# Fitting a minibinder to a helix-turn-helix protein

The surface this binder covers is a run of helices and loops where aromatic side chains sit among lysines and arginines. It belongs to an HTH cro/C1-type domain-containing protein from an unclassified Tsarbombavirus.

Target sequence: MTNKKTTKSTATPKRMKKYRMDKGFTIYTLAERLGVDESSVCNWENGQKYPRRGNLMALEDTLGVSYRELFEDLTPEEMREIDNRRYKREQA

Starting binder, 88 residues: MTLKDLVEALKKVLPENVIEEVKELLKEMGYDDWENTPVEEVYEAGDAMTLFLRILDIAEKHGVDVLAVMEEFDKFQDKEEEEEKLNQ

Predicted complex (target, then binder):
């Protein structure tokens, strides 16, 4: 058995998720804003696919950050920060 | 489609020395047999975005027009989508 690469569907989300939430978008509303399928947004955030050039530029414009910042992996600290925002919103 | 197909597409916009760096990148990411590796394996591993960005970094480092490289990636995605629809 030669296993060159292990599939990891649980890869760390890209920082795009953080920036999307910072701007108050859901996956649905961002996809609607960009004119794309929700699955496209999901795939970009989890690193499963890369966006087309036009969508990459639209993401930069909409989220206000460069594509290099959008697609860095989230750190464990950033993941905790995102979870805290959801928790804090529910308590308010 | 395989990673060999991607490399061949990139040859249209990347000089030979840059293509060699792309090949080394593929091996570094664990795709030693990239010539026969389906692109779906890259997608399932979650490596697609990383590979995309690192190829853009290599291109930029060598003064290649990054937008031209992005256009080749768009064309590659078009071919993928056409194949998926025909196989449905």

Every structure and binding outcome here comes from computation, with nothing measured. Each candidate makes one or two swaps in the binder and is compared with the current lead, which at first is the starting design.

## Helices 4 and 5 along the target's Gly47–Arg53 stretch

What does Asp57→Glu + Phe73→Gly do?

Result: Predicted affinity is lower. In the binder's helix 4, Asp57 forms a salt bridge with target Arg68, which the longer glutamate does not keep. In helix 5, glycine has no side chain to replace Phe73 against target Tyr50. Binder Leu53 also loses target Tyr67, and either swap could be responsible.

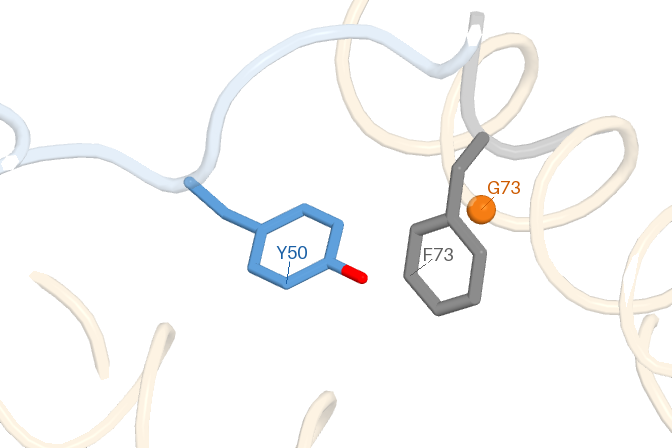
Phe73→Gly beside target Tyr50, with the old side chain in gray, the new residue in orange and the target in blue. Each close-up shows one of several predicted models, with close polar atoms joined by dashes; the discussion ignores those that don't recur across predictions.

How does Ala48→Thr + Asp74→Lys fare?

Result: This is a much poorer predicted binder, with no reliable placement on the target. Binder Ala48 only grazes target residues 47–50, whereas Asp74 hydrogen-bonds with target Arg52 and the backbone of Arg53. A lysine facing those arginines may be repelled, though threonine could also contribute.

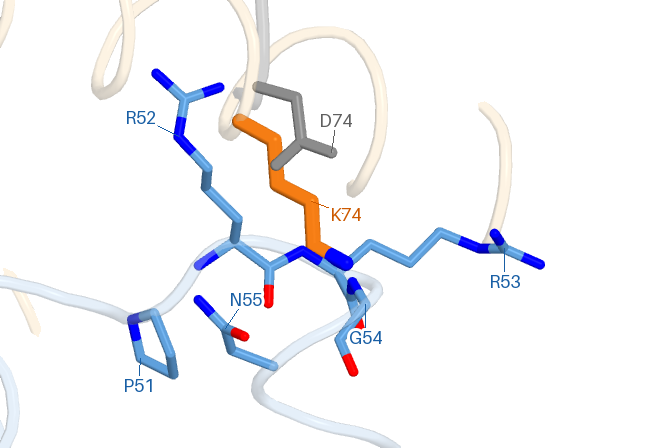
Asp74→Lys, laid onto the earlier design's pose, with target Pro51, Arg52, Arg53, Gly54 and Asn55.

And Ala48→Phe by itself?

Result: The swap is computed to be unfavorable. The binding arrangement becomes uncertain, so no contacts can be read from it. Plausibly, a phenyl ring is too bulky for the spot where alanine skims the target's loop.

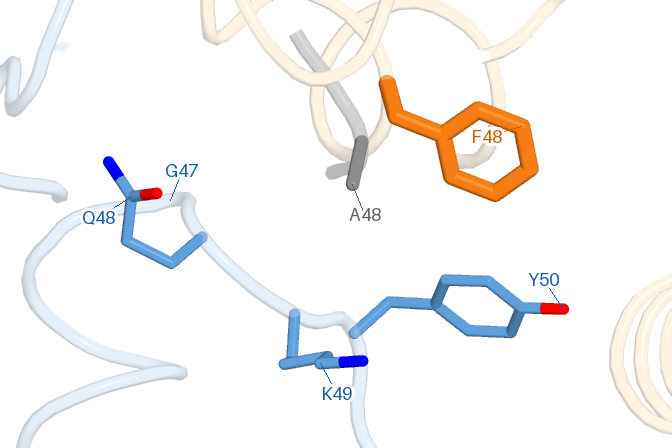
Ala48→Phe with target Gly47, Gln48, Lys49 and Tyr50.

What happens with Gln77→Arg in helix 5?

Result: Predicted affinity is much higher, and this becomes the current lead. Like glutamine, arginine hydrogen-bonds to the backbone of target Tyr50 and lies against Tyr50 and Arg52. It also brings a positive charge near Arg52, so the local contacts do not explain the gain. Elsewhere, binder Ala45, Gly46 and Asp47 gain hydrogen bonds to target Ser9, Ala11 and Thr10, respectively.

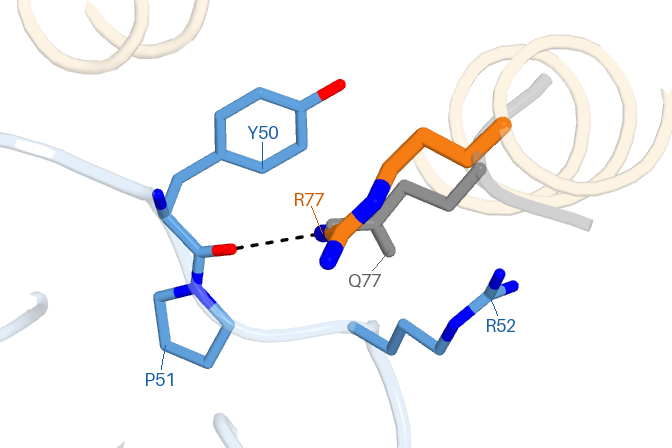
Gln77→Arg with target Tyr50, Pro51 and Arg52.

What about Phe52→Arg in helix 4?

Result: The candidate is a far poorer predicted binder. Phenylalanine rests against target Tyr50 and Leu56, while arginine keeps only Tyr50. Hydrogen bonds from binder Gly46 and Asp74 disappear too. This greasy patch probably accommodates a charge badly.

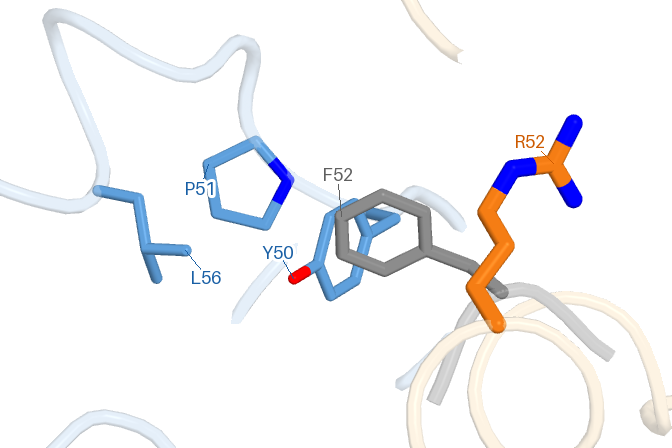
Phe52→Arg with target Tyr50, Pro51 and Leu56.

How does Arg77→Tyr compare?

Result: It is computed to be strongly unfavorable, and no dependable bound structure emerges. A rigid ring may be unable to follow arginine's path along target Tyr50 and Arg52.

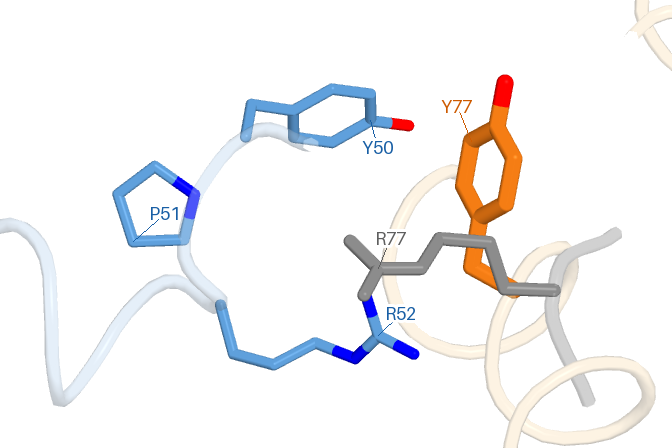
Arg77→Tyr with target Tyr50, Pro51 and Arg52.

## Helix 4 and the patch around target Phe71

What comes of Leu53→Trp + Arg77→Ile?

Result: Predicted affinity is far lower. Tryptophan keeps leucine's contacts with target Tyr67 and Phe71 and adds Glu72. The short, branched isoleucine hardly reaches target Tyr50 and Arg52 and cannot make arginine's hydrogen bond. Binder Ala48 and Met49 gain backbone bonds to target Gly47, while Gly46, Asp47 and Asp74 each lose a hydrogen bond. Neither swap can be singled out.

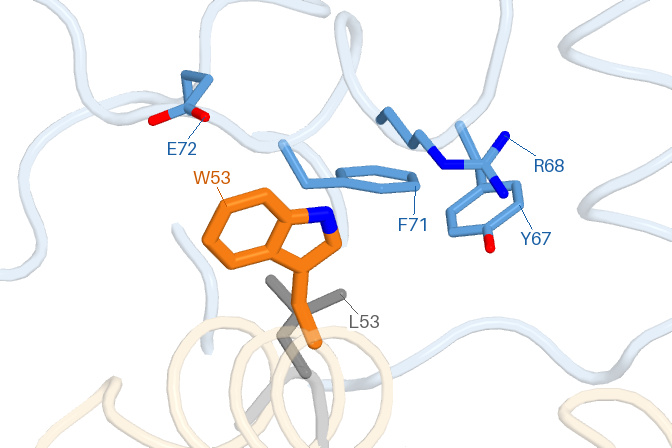
Leu53→Trp with target Tyr67, Arg68, Phe71 and Glu72.

What does Gly30→Lys + Phe52→Lys do?

Result: The pair makes a much poorer predicted binder. Gly30, in a binder loop, brushes target Lys5 and Thr7, and its replacement holds no lasting contact. Lys52 keeps target Tyr50 but gives up Leu56, as arginine did. That echo points toward position 52, although the loop swap may add to the cost.

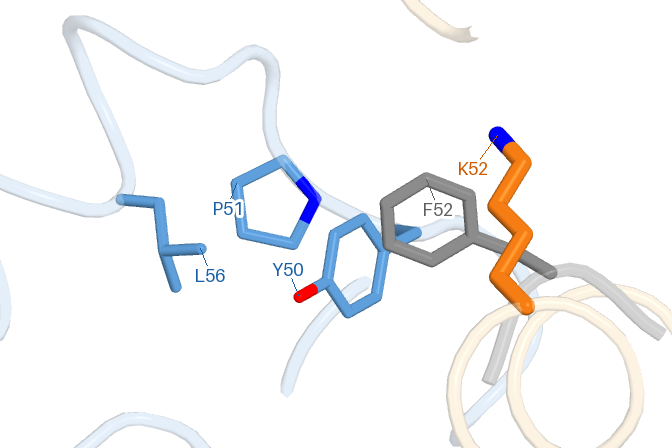
Phe52→Lys with target Tyr50, Pro51 and Leu56.

How does Leu53→His + Glu72→Ala fare?

Result: This is a better predicted binder, and both swaps carry forward into the current lead. Histidine retains target Phe71 and trades Tyr67 for Arg68 and Glu72. A small polar ring may suit this mix of aromatic and charged neighbors. Binder position 72, in helix 5, has no stable contact before or after, but its share is untested.

Binder Ala48 now settles against target Gln48 and Lys49 and bonds to the Gly47 backbone. Meanwhile, binder Gly46 and Asp47 lose their hydrogen bonds to the target's N-terminal stretch, and Asp57 loses its salt bridge.

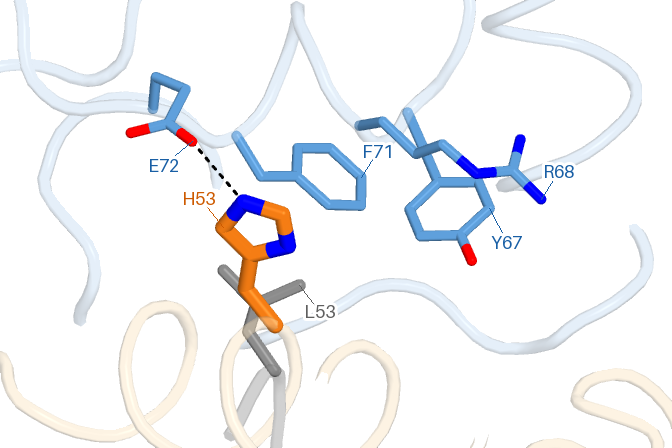
Leu53→His with target Tyr67, Arg68, Phe71 and Glu72.

## Around target Tyr50 and Arg52

What happens with Arg77→Met?

Result: Predicted affinity is about the same, so the lead keeps arginine. Methionine still lies along target Tyr50 and Arg52, shedding both the hydrogen bond and the like-charge pairing. Binder Asp47 gains a salt bridge to target Lys8, and Ala48 meets Tyr50. In this lead, flexible packing at position 77 may matter more than charge, though that leaves glutamine's weaker showing unexplained.

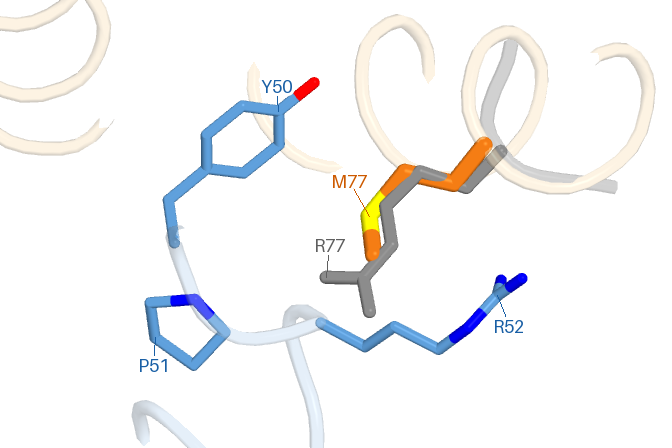
Arg77→Met with target Tyr50, Pro51 and Arg52.

And Glu44→Arg + Glu81→Ala?

Result: The pair is computed to be roughly neutral and is not kept. Position 44, in the binder's helix 3, only skims target Gln48 and the N-terminal stretch with either charge. Alanine removes Glu81's salt bridge to target Arg52. That bridge may be dispensable with binder Asp78 also serving Arg52, unless the two swaps offset each other.

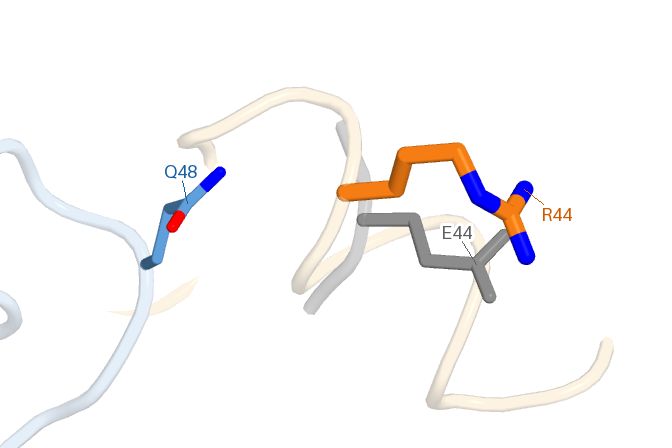
Glu44→Arg with target Gln48.

What about Phe52→Tyr + Phe76→Asp?

Result: Predicted affinity is lower. Tyrosine keeps the contacts that Phe52 now makes with target Tyr50, Leu56 and Phe71, but brings a hydroxyl into nonpolar surroundings. In helix 5, aspartate loses Phe76's light touch on target Tyr50, and binder Met70 also leaves target Leu56. Added polarity at either site could explain the drop.

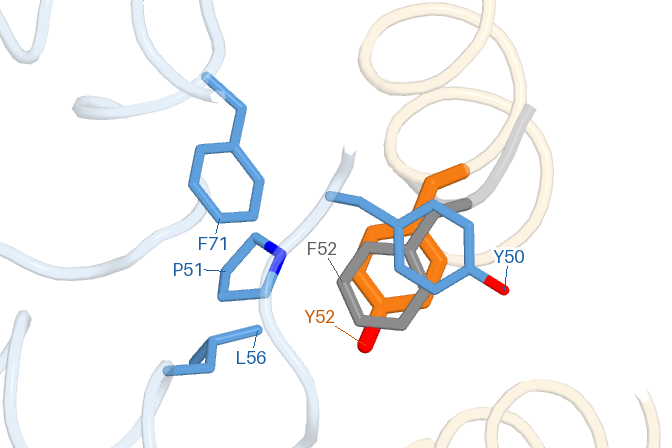
Phe52→Tyr with target Tyr50, Pro51, Leu56 and Phe71.

How does Met29→Leu + Phe73→Met compare?

Result: It is a far poorer predicted binder. Position 29, in helix 2, has no persistent target contact with either residue, while Met73 fails to replace the ring against target Tyr50. The binder shifts, and its Ala48 loses its hold on target Gly47, Gln48 and Lys49. Both candidates lacking Phe73 suggest the ring matters, but each carries a second swap.

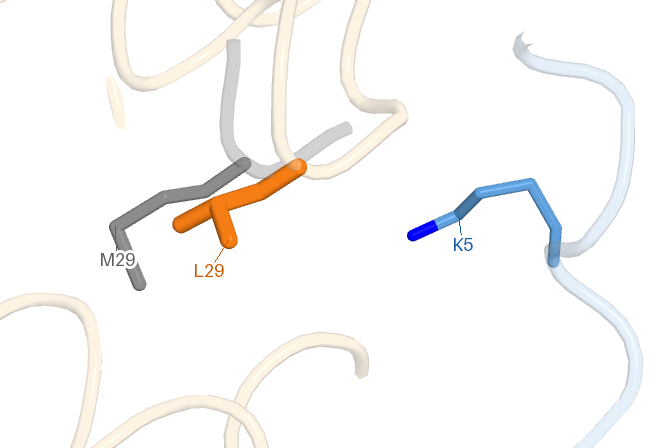
Met29→Leu with target Lys5.

## The start of helix 4, near target Gly47

What does Asp47→Ser do?

Result: Predicted affinity is essentially unchanged, and the lead stands. Both side chains only brush target Gly47, so the negative charge seems to contribute little here.

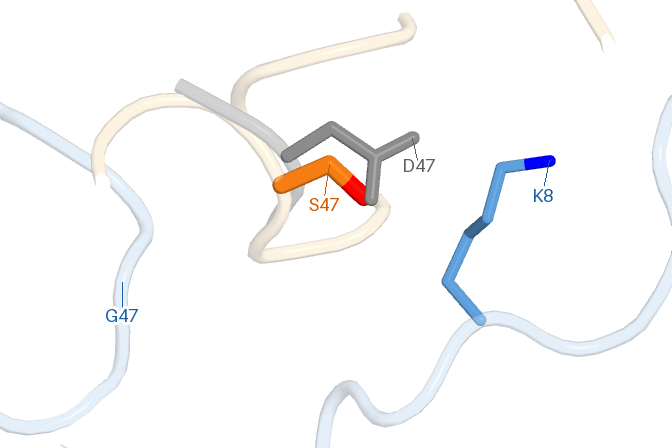
Asp47→Ser with target Lys8 and Gly47.

What about Ala45→Ser + Asp47→Gln?

Result: This is a comparable predicted binder, and neither swap is kept. In helix 3, serine grazes target Ala11 as well as the Ser9 that alanine touched. Glutamine stays on the fringe of target Gly47, and binder Ala48 loses its packing against target Gln48 at no evident cost.

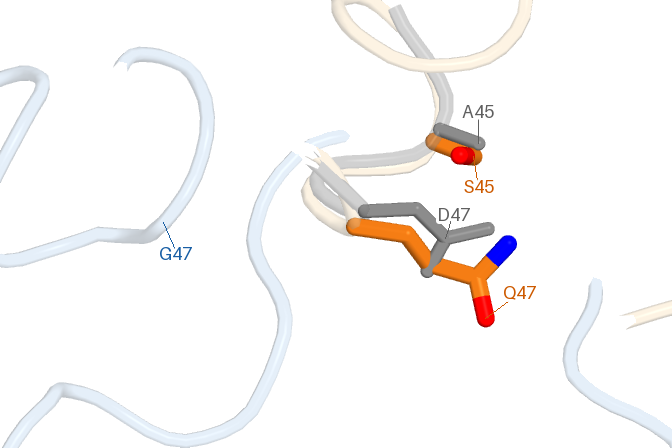
Ala45→Ser + Asp47→Gln with target Gly47.

What happens with Met49→Trp?

Result: The swap is computed to be strongly unfavorable. Methionine nestles among target Lys14, Trp44, Gly47, Tyr50, Pro51 and Phe71. Tryptophan keeps all of these and adds target Met16 and Leu70, and binder Asp57 regains its bridge to Arg68. However, binder Phe52 loses target Phe71. The large, rigid ring may crowd the pocket despite touching more of it.

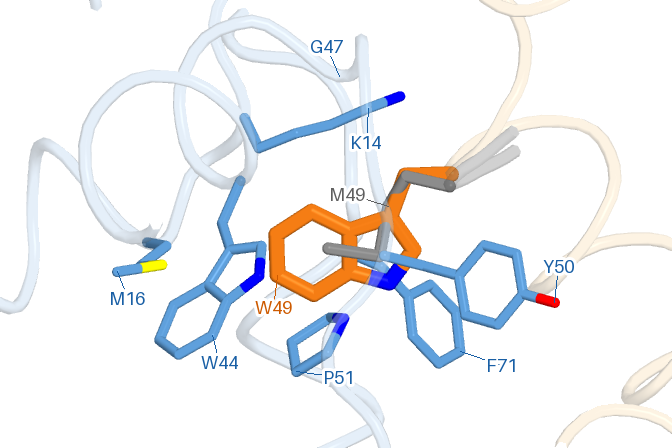
Met49→Trp with target Lys14, Met16, Trp44, Gly47, Tyr50, Pro51 and Phe71.

## The whole interface

The best design overall carries Leu53→His + Glu72→Ala + Gln77→Arg. It is a far better predicted binder than the start, with a confidently modelled interface.

Final sequence: MTLKDLVEALKKVLPENVIEEVKELLKEMGYDDWENTPVEEVYEAGDAMTLFHRILDIAEKHGVDVLAVMEAFDKFRDKEEEEEKLNQ

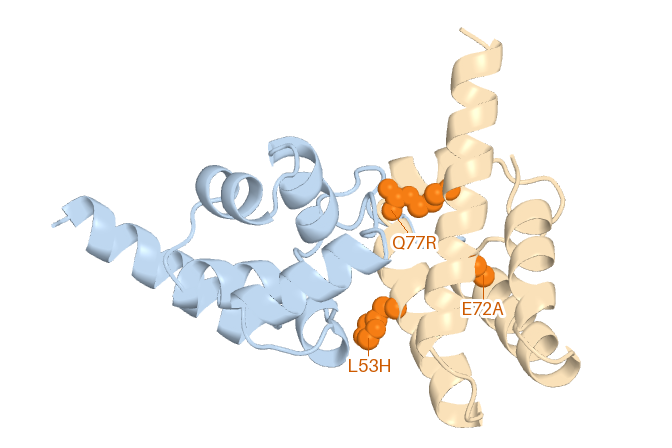
The final complex, with the target in pale blue, the binder in pale orange and the side chains that differ from the start as orange spheres.

The predictions favor a snug nonpolar center on binder helices 4 and 5. That means flexible Met49 in the pocket by target Trp44, Phe52 against target Tyr50, Leu56 and Phe71, and probably Phe73 on Tyr50. Binder Leu56 and Met70 cover target Tyr67, though neither was varied. Small Ala48 sits close to the target's loop, and His53, adopted together with Ala72, meets the charged edge beside target Phe71.

Position 77 does best with a flexible chain, arginine or methionine, lying along target Tyr50 and Arg52. Acidic binder residues face the target's arginines: Glu60 at Arg68, Glu71 at Arg53, and Asp74 and Asp78 at Arg52. Binder position 47 looks tolerant, as do 44, 45 and 81 in paired swaps.

The predictions disfavor phenylalanine at binder position 48, tryptophan at 49, tyrosine at 77, and a positive charge at 52 or, less certainly, at 74.